Engineer: This site mixes hydrophobic side chains with charged and polar ones, spread over loops and a helical stretch. How does a nanobody cover the greasy parts while satisfying the polar groups beside them? The target is a DUF3892 domain-containing protein from Vibrio cholerae.

Target sequence: MNKPKMIATCVVRDSNNEITHIGFDNQSPTPYNVALALTISKLTNLEMFKDKNGRNRLRQEGDKSLENNLDNLPHCN

Starting nanobody: QVQLVESGGGLVQAGGSLRLSCAASRRTSSIYAMAWFRQAPGKEREFVAKIEWSDDSTTYGDSVKGRFTISRDKGKNTVYLQMDSLKPEDTAVYYCAALVRISRGRPPQFYLYWGQGTQVTVSS

Backbone model:
Amino acid sequence: MNKPKMIATCVVRDSNNEITHIGFDNQSPTPYNVALALTISKLTNLEMFKDKNGRNRLRQEGDKSLENNLDNLPHCN
Amino acid sequence: QVQLVESGGGLVQAGGSLRLSCAASRRTSSIYAMAWFRQAPGKEREFVAKIEWSDDSTTYGDSVKGRFTISRDKGKNTVYLQMDSLKPEDTAVYYCAALVRISRGRPPQFYLYWGQGTQVTVSS
């Protein structure tokens, strides 16, 4: 039986094009570090990976990229 | 709207125990999971424990495995966190969260509600 999860639908970026927030299921955007904790808890449809610098980052499930891989999500309104 | 009220926080010496409770103020059958997170000053929010409503399966953060136990009261929308063998590193504000289905459409949509937090302080 599939466990229910929040679905990432959008991102917020800073002036360096780095993702700072992730929007889930039309909620107010969630800070990136909180989204990491939620994903570790398996409450989101994202997965955690270590990037080439060894930092914990988020990607869409099934994505094999080790770089910024939430690029397909639109900007949060 | 679901409101979550945490209780049971306080000051305890290292090696001691505390039991946290979190009750949803609204009776609802739409809760699918409840969880505990914590955040110490200057640190990022950390996952502690989760329990799924459908099958009571549990998940724990690595730093608390073997010391903390999450449970719930069947028949109430209440979750508990039994914290044993407490360490100063467990000092944090503990937040309750609840995953609630807010849409009956397909795919289903969920909203995560947060409590206001309860302070746990572990002194050596």

Analyst: Every structure and binding outcome here is computed, not measured. Numbering runs sequentially along each chain, without an antibody scheme. Initially, the binder's CDRs meet the target's loops around Lys3, Pro4, Met6, Asp25 and Gln27, while its framework covers the helix around Leu38. Each variant is compared with the template, the best design so far.

Engineer: What do Y32F in CDR1 and Y111A in CDR3 do?

Analyst: Predicted affinity increases, and this becomes the template. Phe32 still touches the target's Pro4 and Ala111 its Gln27, so neither contact needs tyrosine. The binder's Leu112 loses a backbone hydrogen bond to Gln27, and the contacts don't explain the gain.

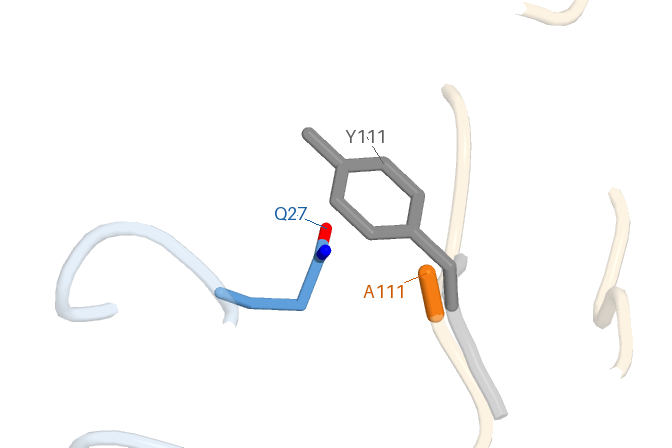
Y111A beside Gln27, with the old side chain gray, the new one orange and target residues blue. Only one of the repeated predictions is pictured each time, with dashes for its possible hydrogen bonds; only those that persist from model to model count as bonds in the text.

Engineer: And D55N in CDR2 with L99I in CDR3?

Analyst: That falls far behind in the prediction, with no reliable binding geometry. Asn55 lacks the charge Asp55 uses to pair with the target's Lys3, and isoleucine branches earlier than the leucine lying against the target's Pro4 and Met6. Either could matter.

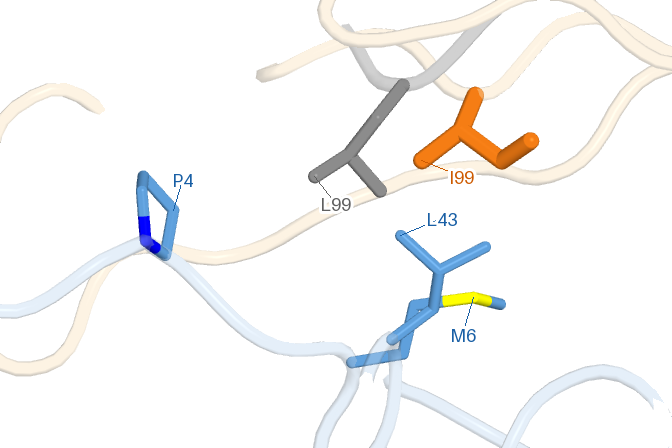
L99I near the target's Pro4, Met6 and Leu43.

Engineer: What about L99W with A111N?

Analyst: Predicted affinity drops sharply, and the complex is uncertain. Tryptophan may crowd the target's Pro4 and Met6, but the polar asparagine introduced beside its Gln27 could also contribute.

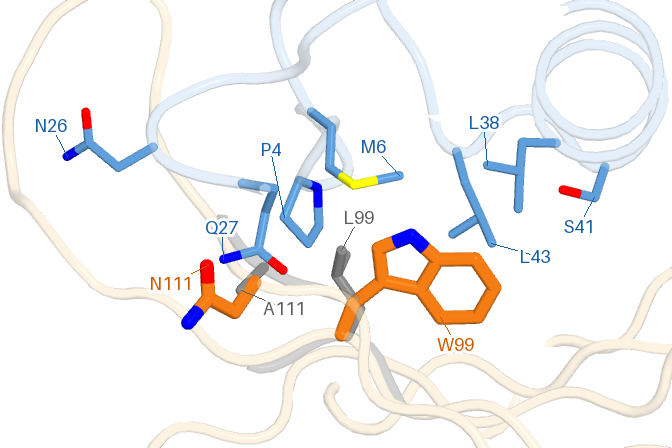
L99W and A111N overlaid on the earlier pose, near Pro4, Met6 and Gln27.

Engineer: How do F32D and A111S fare?

Analyst: They come out far behind in the prediction, without a dependable pose. A carboxylate replacing the ring against the target's nonpolar Pro4 is plausibly costly, though serine's effect beside its Gln27 isn't isolated.

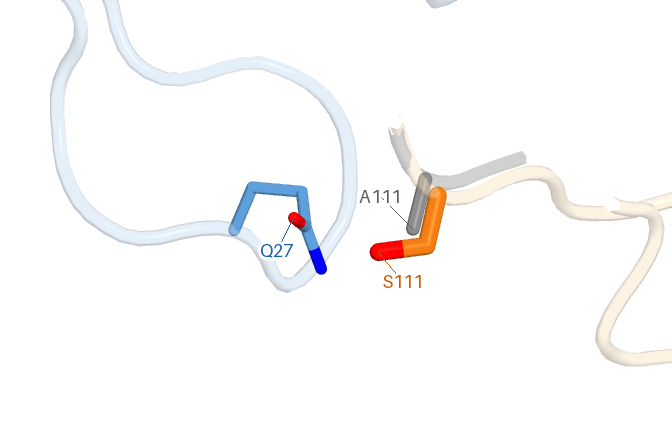
A111S overlaid on the earlier pose, beside Gln27.

Engineer: What happens with F110Y and L112V, both in CDR3?

Analyst: Predicted affinity decreases greatly, and the binder has no clear placement. In the template, Phe110 touches the target's Pro4 and makes a backbone hydrogen bond with Asp25, while Leu112 reaches the target's Met6 and Leu38. The added hydroxyl may fit poorly, or valine may fall short.

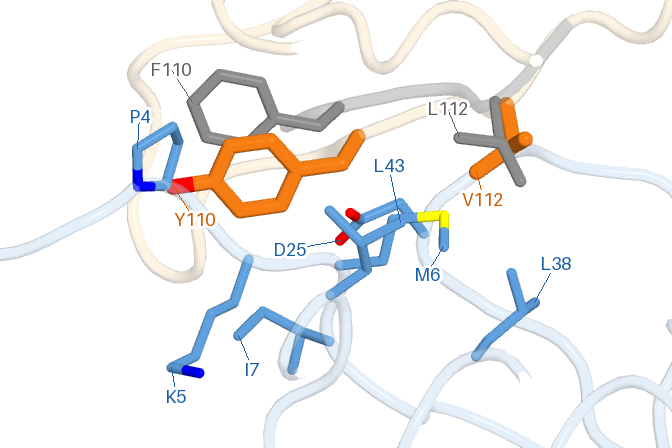
F110Y and L112V overlaid on the earlier pose, near Pro4, Met6, Asp25 and Leu38.

Engineer: And F110W with L112M?

Analyst: This pair lands far behind in the prediction, also without a trustworthy pose. Both replacements are hydrophobic, which suggests that shape matters around the target's Pro4 and Met6.

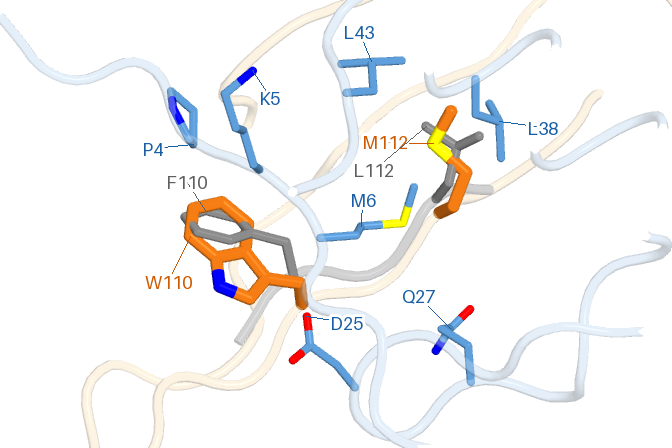
F110W and L112M overlaid on the earlier pose, near Pro4, Met6 and Leu38.

Engineer: What about Q109K and F110L in CDR3?

Analyst: The variant comes out ahead in the prediction and becomes the template. Gln109 touched the target's Asp25 and hydrogen-bonded to Asn26; Lys109 forms a salt bridge with Asp25 and lies against Ile7. Leu110 fits along the target's Pro4, Lys5 and Met6, trading the Asp25 hydrogen bond for a backbone pairing with Lys5. The binder shifts, bringing its Phe32 to the target's Leu43 and its Phe37 to Val34, away from Ala37, Leu38 and Ser41. Charge pairing and a closer loop fit may both help.

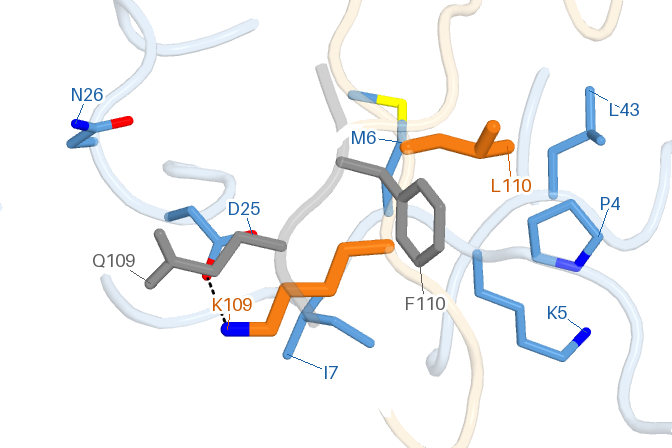
F110L and Q109K among Pro4, Lys5, Met6, Ile7, Asp25 and Asn26.

Engineer: What follows from E52D in CDR2 with K109Q?

Analyst: Predicted affinity decreases. Gln109 keeps the target's Ile7 but loses Asp25 and the salt bridge. The shorter Asp52 gives up a marginal contact with the target's Lys3, and the binder's Ala111 leaves Gln27. The lost charge pair is a plausible contributor.

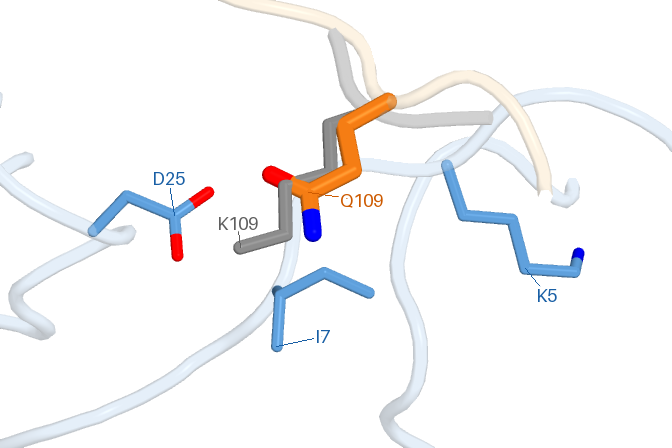
K109Q near Lys5, Ile7 and Asp25.

Engineer: And P107I with L110Q, in CDR3?

Analyst: The prediction puts them far behind, with no settled pose. Pro107 rests against the target's Lys5 and may stiffen CDR3, while glutamine brings a polar amide to leucine's place beside the target's Pro4 and Met6. Either change could disrupt the fit.

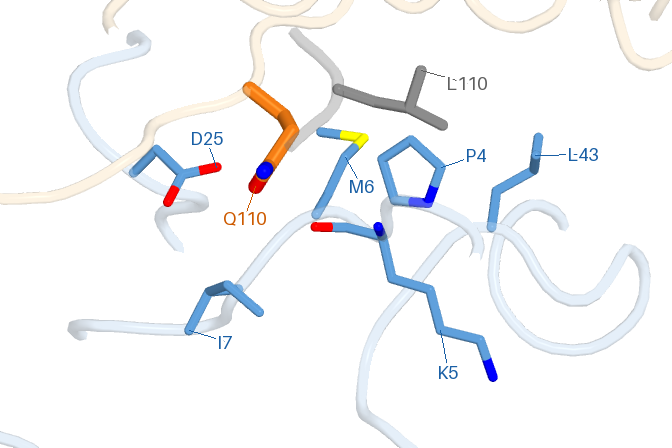
L110Q near Pro4, Lys5, Met6 and Leu43.

Engineer: How about L110I with Y113D, also in CDR3?

Analyst: Predicted affinity falls steeply, and the arrangement is unresolved. Isoleucine's branch near the backbone might disturb the pairing with the target's Lys5. Tyr113 has no consistent target contact, but aspartate there could alter the binder's own loop.

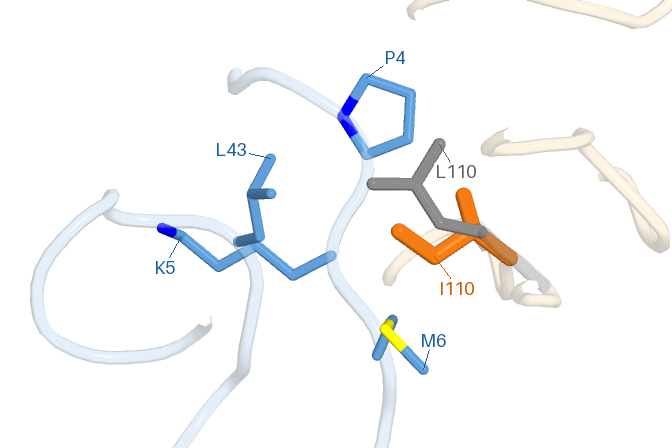
L110I beside Pro4, Lys5, Met6 and Leu43.

Engineer: What do F32L and the CDR3 mutation R101K give?

Analyst: A large decrease in predicted affinity. Leu32 keeps the target's Pro4 but misses Leu43, and Lys101 loses arginine's faint touch on Pro4. As the pose moves, the binder's Pro108 loses its backbone bond to Lys5, and Lys109 its packing against Ile7 and Asp25. A ring at 32 may help position the binder.

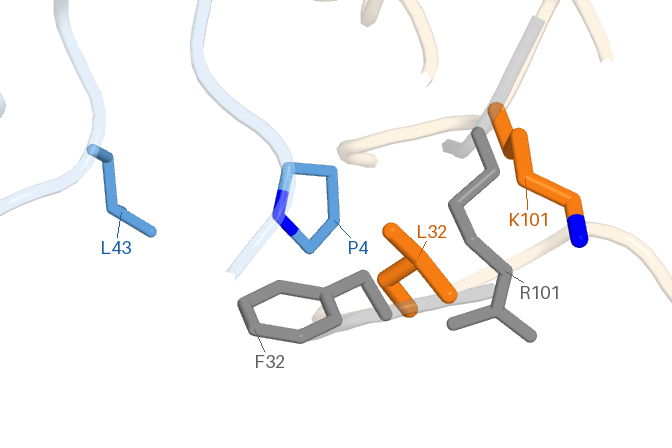
F32L and R101K near Pro4 and Leu43.

Engineer: And F32Y with K109G?

Analyst: Predicted affinity is essentially unchanged, and the template stays. Tyr32 retains the target's Pro4 and Leu43. Gly109 loses the salt bridge and only grazes Pro4 and Lys5, but the binder's Arg104 now meets the target's Ile7 and Asp25. That may compensate, so lysine is not indispensable.

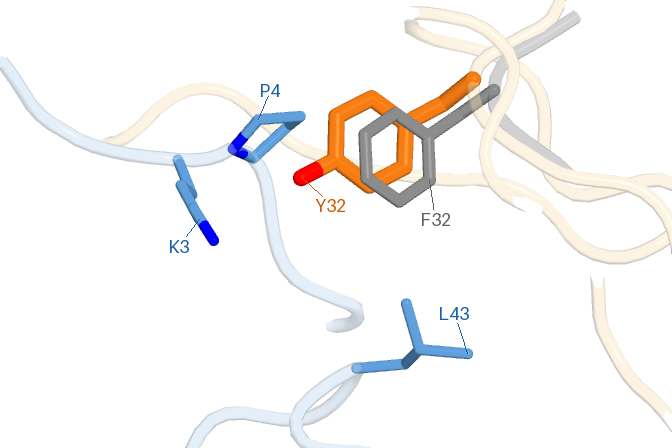
F32Y near Lys3, Pro4 and Leu43.

Engineer: What about P108M and L110V in CDR3?

Analyst: They trail by a wide margin in the prediction. Val110 keeps leucine's partners, and both positions retain backbone bonds to the target's Lys5. However, Met108 loses the target's Asn2, while the binder's Lys50 loses Leu43 and its Leu99 loses Met6. A smaller side chain or a floppier loop may loosen the surrounding fit.

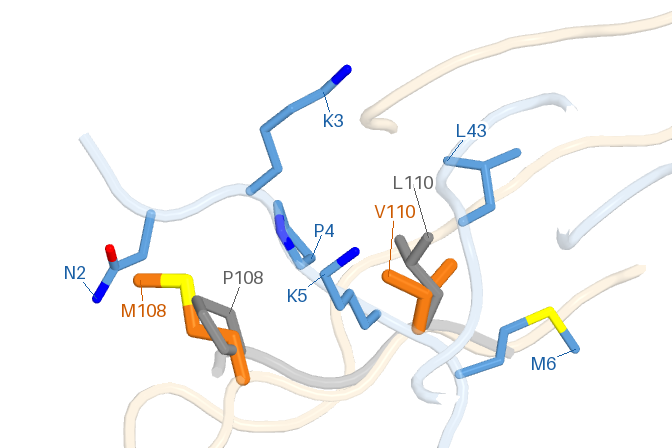
L110V and P108M near Asn2, Pro4, Lys5 and Met6.

Engineer: And F32Y with L112K?

Analyst: Predicted affinity decreases sharply, with no credible pose. Tyr32 was tolerated alongside Gly109, so suspicion falls on Lys112, which puts a charge where leucine meets the target's hydrophobic Met6.

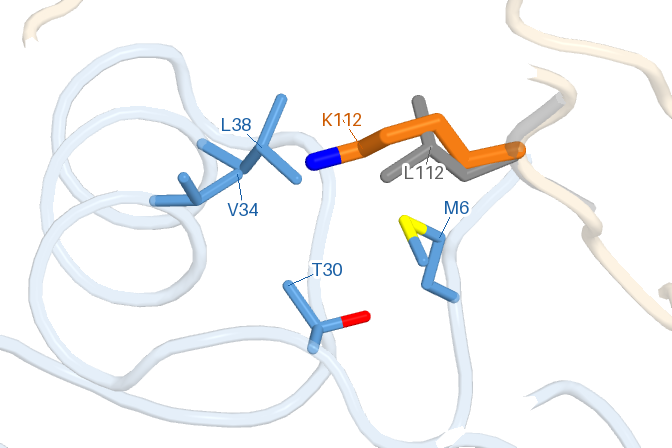
L112K overlaid on the earlier pose, near Met6, Val34 and Leu38.

Engineer: How do F32W and L99Y compare?

Analyst: They come out far behind in the prediction. Tyr99 keeps the target's Met6 and adds Leu38, Leu43 and a hydrogen bond to Ser41. Yet Trp32 loses Leu43, and the binder's Leu110, Ala111 and Phe37 lose Met6, Gln27 and Val34, respectively. Larger rings may win local contacts while displacing their neighbors.

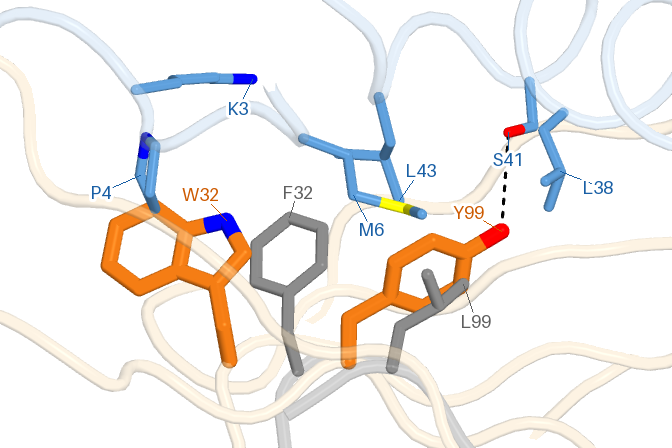
L99Y and F32W near Pro4, Met6, Leu38, Ser41 and Leu43.

Engineer: What about F32Y with A111L?

Analyst: Predicted affinity increases, making this the template. Tyr32 keeps the target's Pro4 and Leu43, while Leu111 reaches Asp25 as well as Gln27. The binder's Phe37 gains Leu38 and its Leu110 gains Leu43, though Pro108 loses its backbone bond to Lys5. Fuller packing may explain the gain, but neither mutation is tested alone.

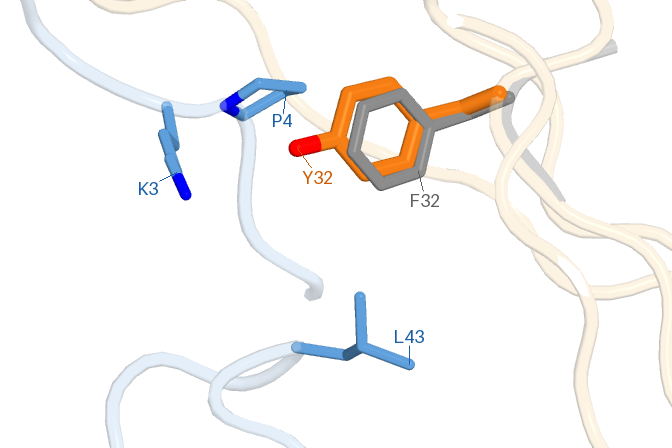
F32Y beside Lys3, Pro4 and Leu43.

Engineer: And P108Y with K109Y?

Analyst: That comes out behind in the prediction. Tyr108 trades the target's Pro4 for Asn2 and restores the Lys5 backbone bond. Tyr109 still touches Ile7 and Asp25, but a hydrogen bond replaces the salt bridge. Losing the charge or proline's rigidity may be responsible.

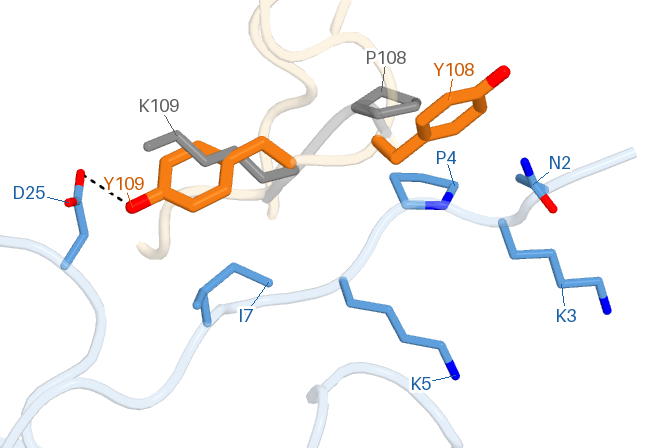
K109Y and P108Y near Asn2, Pro4, Lys5, Ile7 and Asp25.

Engineer: Which design is best overall?

Analyst: The template from F32Y with A111L, which is far ahead of the start in predicted affinity and has a confidently modelled interface. Position 32 is tyrosine again, leaving Q109K, F110L and Y111L as the net mutations.

Final nanobody: QVQLVESGGGLVQAGGSLRLSCAASRRTSSIYAMAWFRQAPGKEREFVAKIEWSDDSTTYGDSVKGRFTISRDKGKNTVYLQMDSLKPEDTAVYYCAALVRISRGRPPKLLLYWGQGTQVTVSS

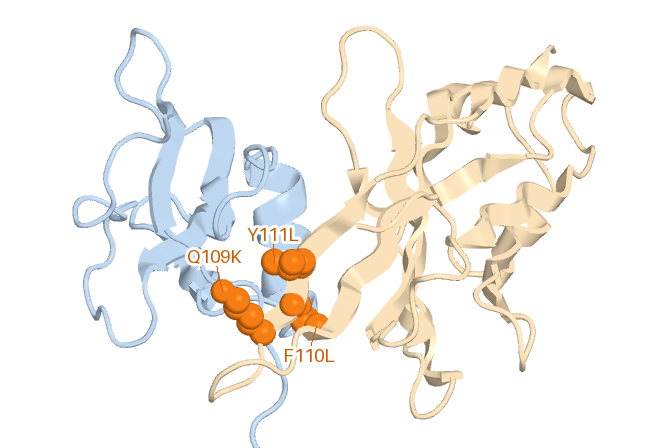
The final complex, with the target pale blue, the binder pale orange and side chains differing from the start as orange spheres.

Engineer: So what does this target want from a binder?

Analyst: The predictions favor a closely fitted, largely aliphatic CDR3. Leu110 covers the target's Pro4, Met6 and Leu43 and pairs with the Lys5 backbone, Leu99 and Leu112 meet Met6, and Leu111 lies against Asp25 and Gln27. They also favor a positive side chain near Asp25, here Lys109, and phenylalanine or tyrosine at 32 spanning Pro4 and Leu43. The framework's Phe37, Phe47 and Trp114 cover the target's helix, though they are never varied.

Because mutations come in pairs, the cautions are inferences. The predictions disfavor charge at 32 or 112, bulky rings at 99, tryptophan at 32, polar or beta-branched residues at 110, and replacing Pro107 or Pro108.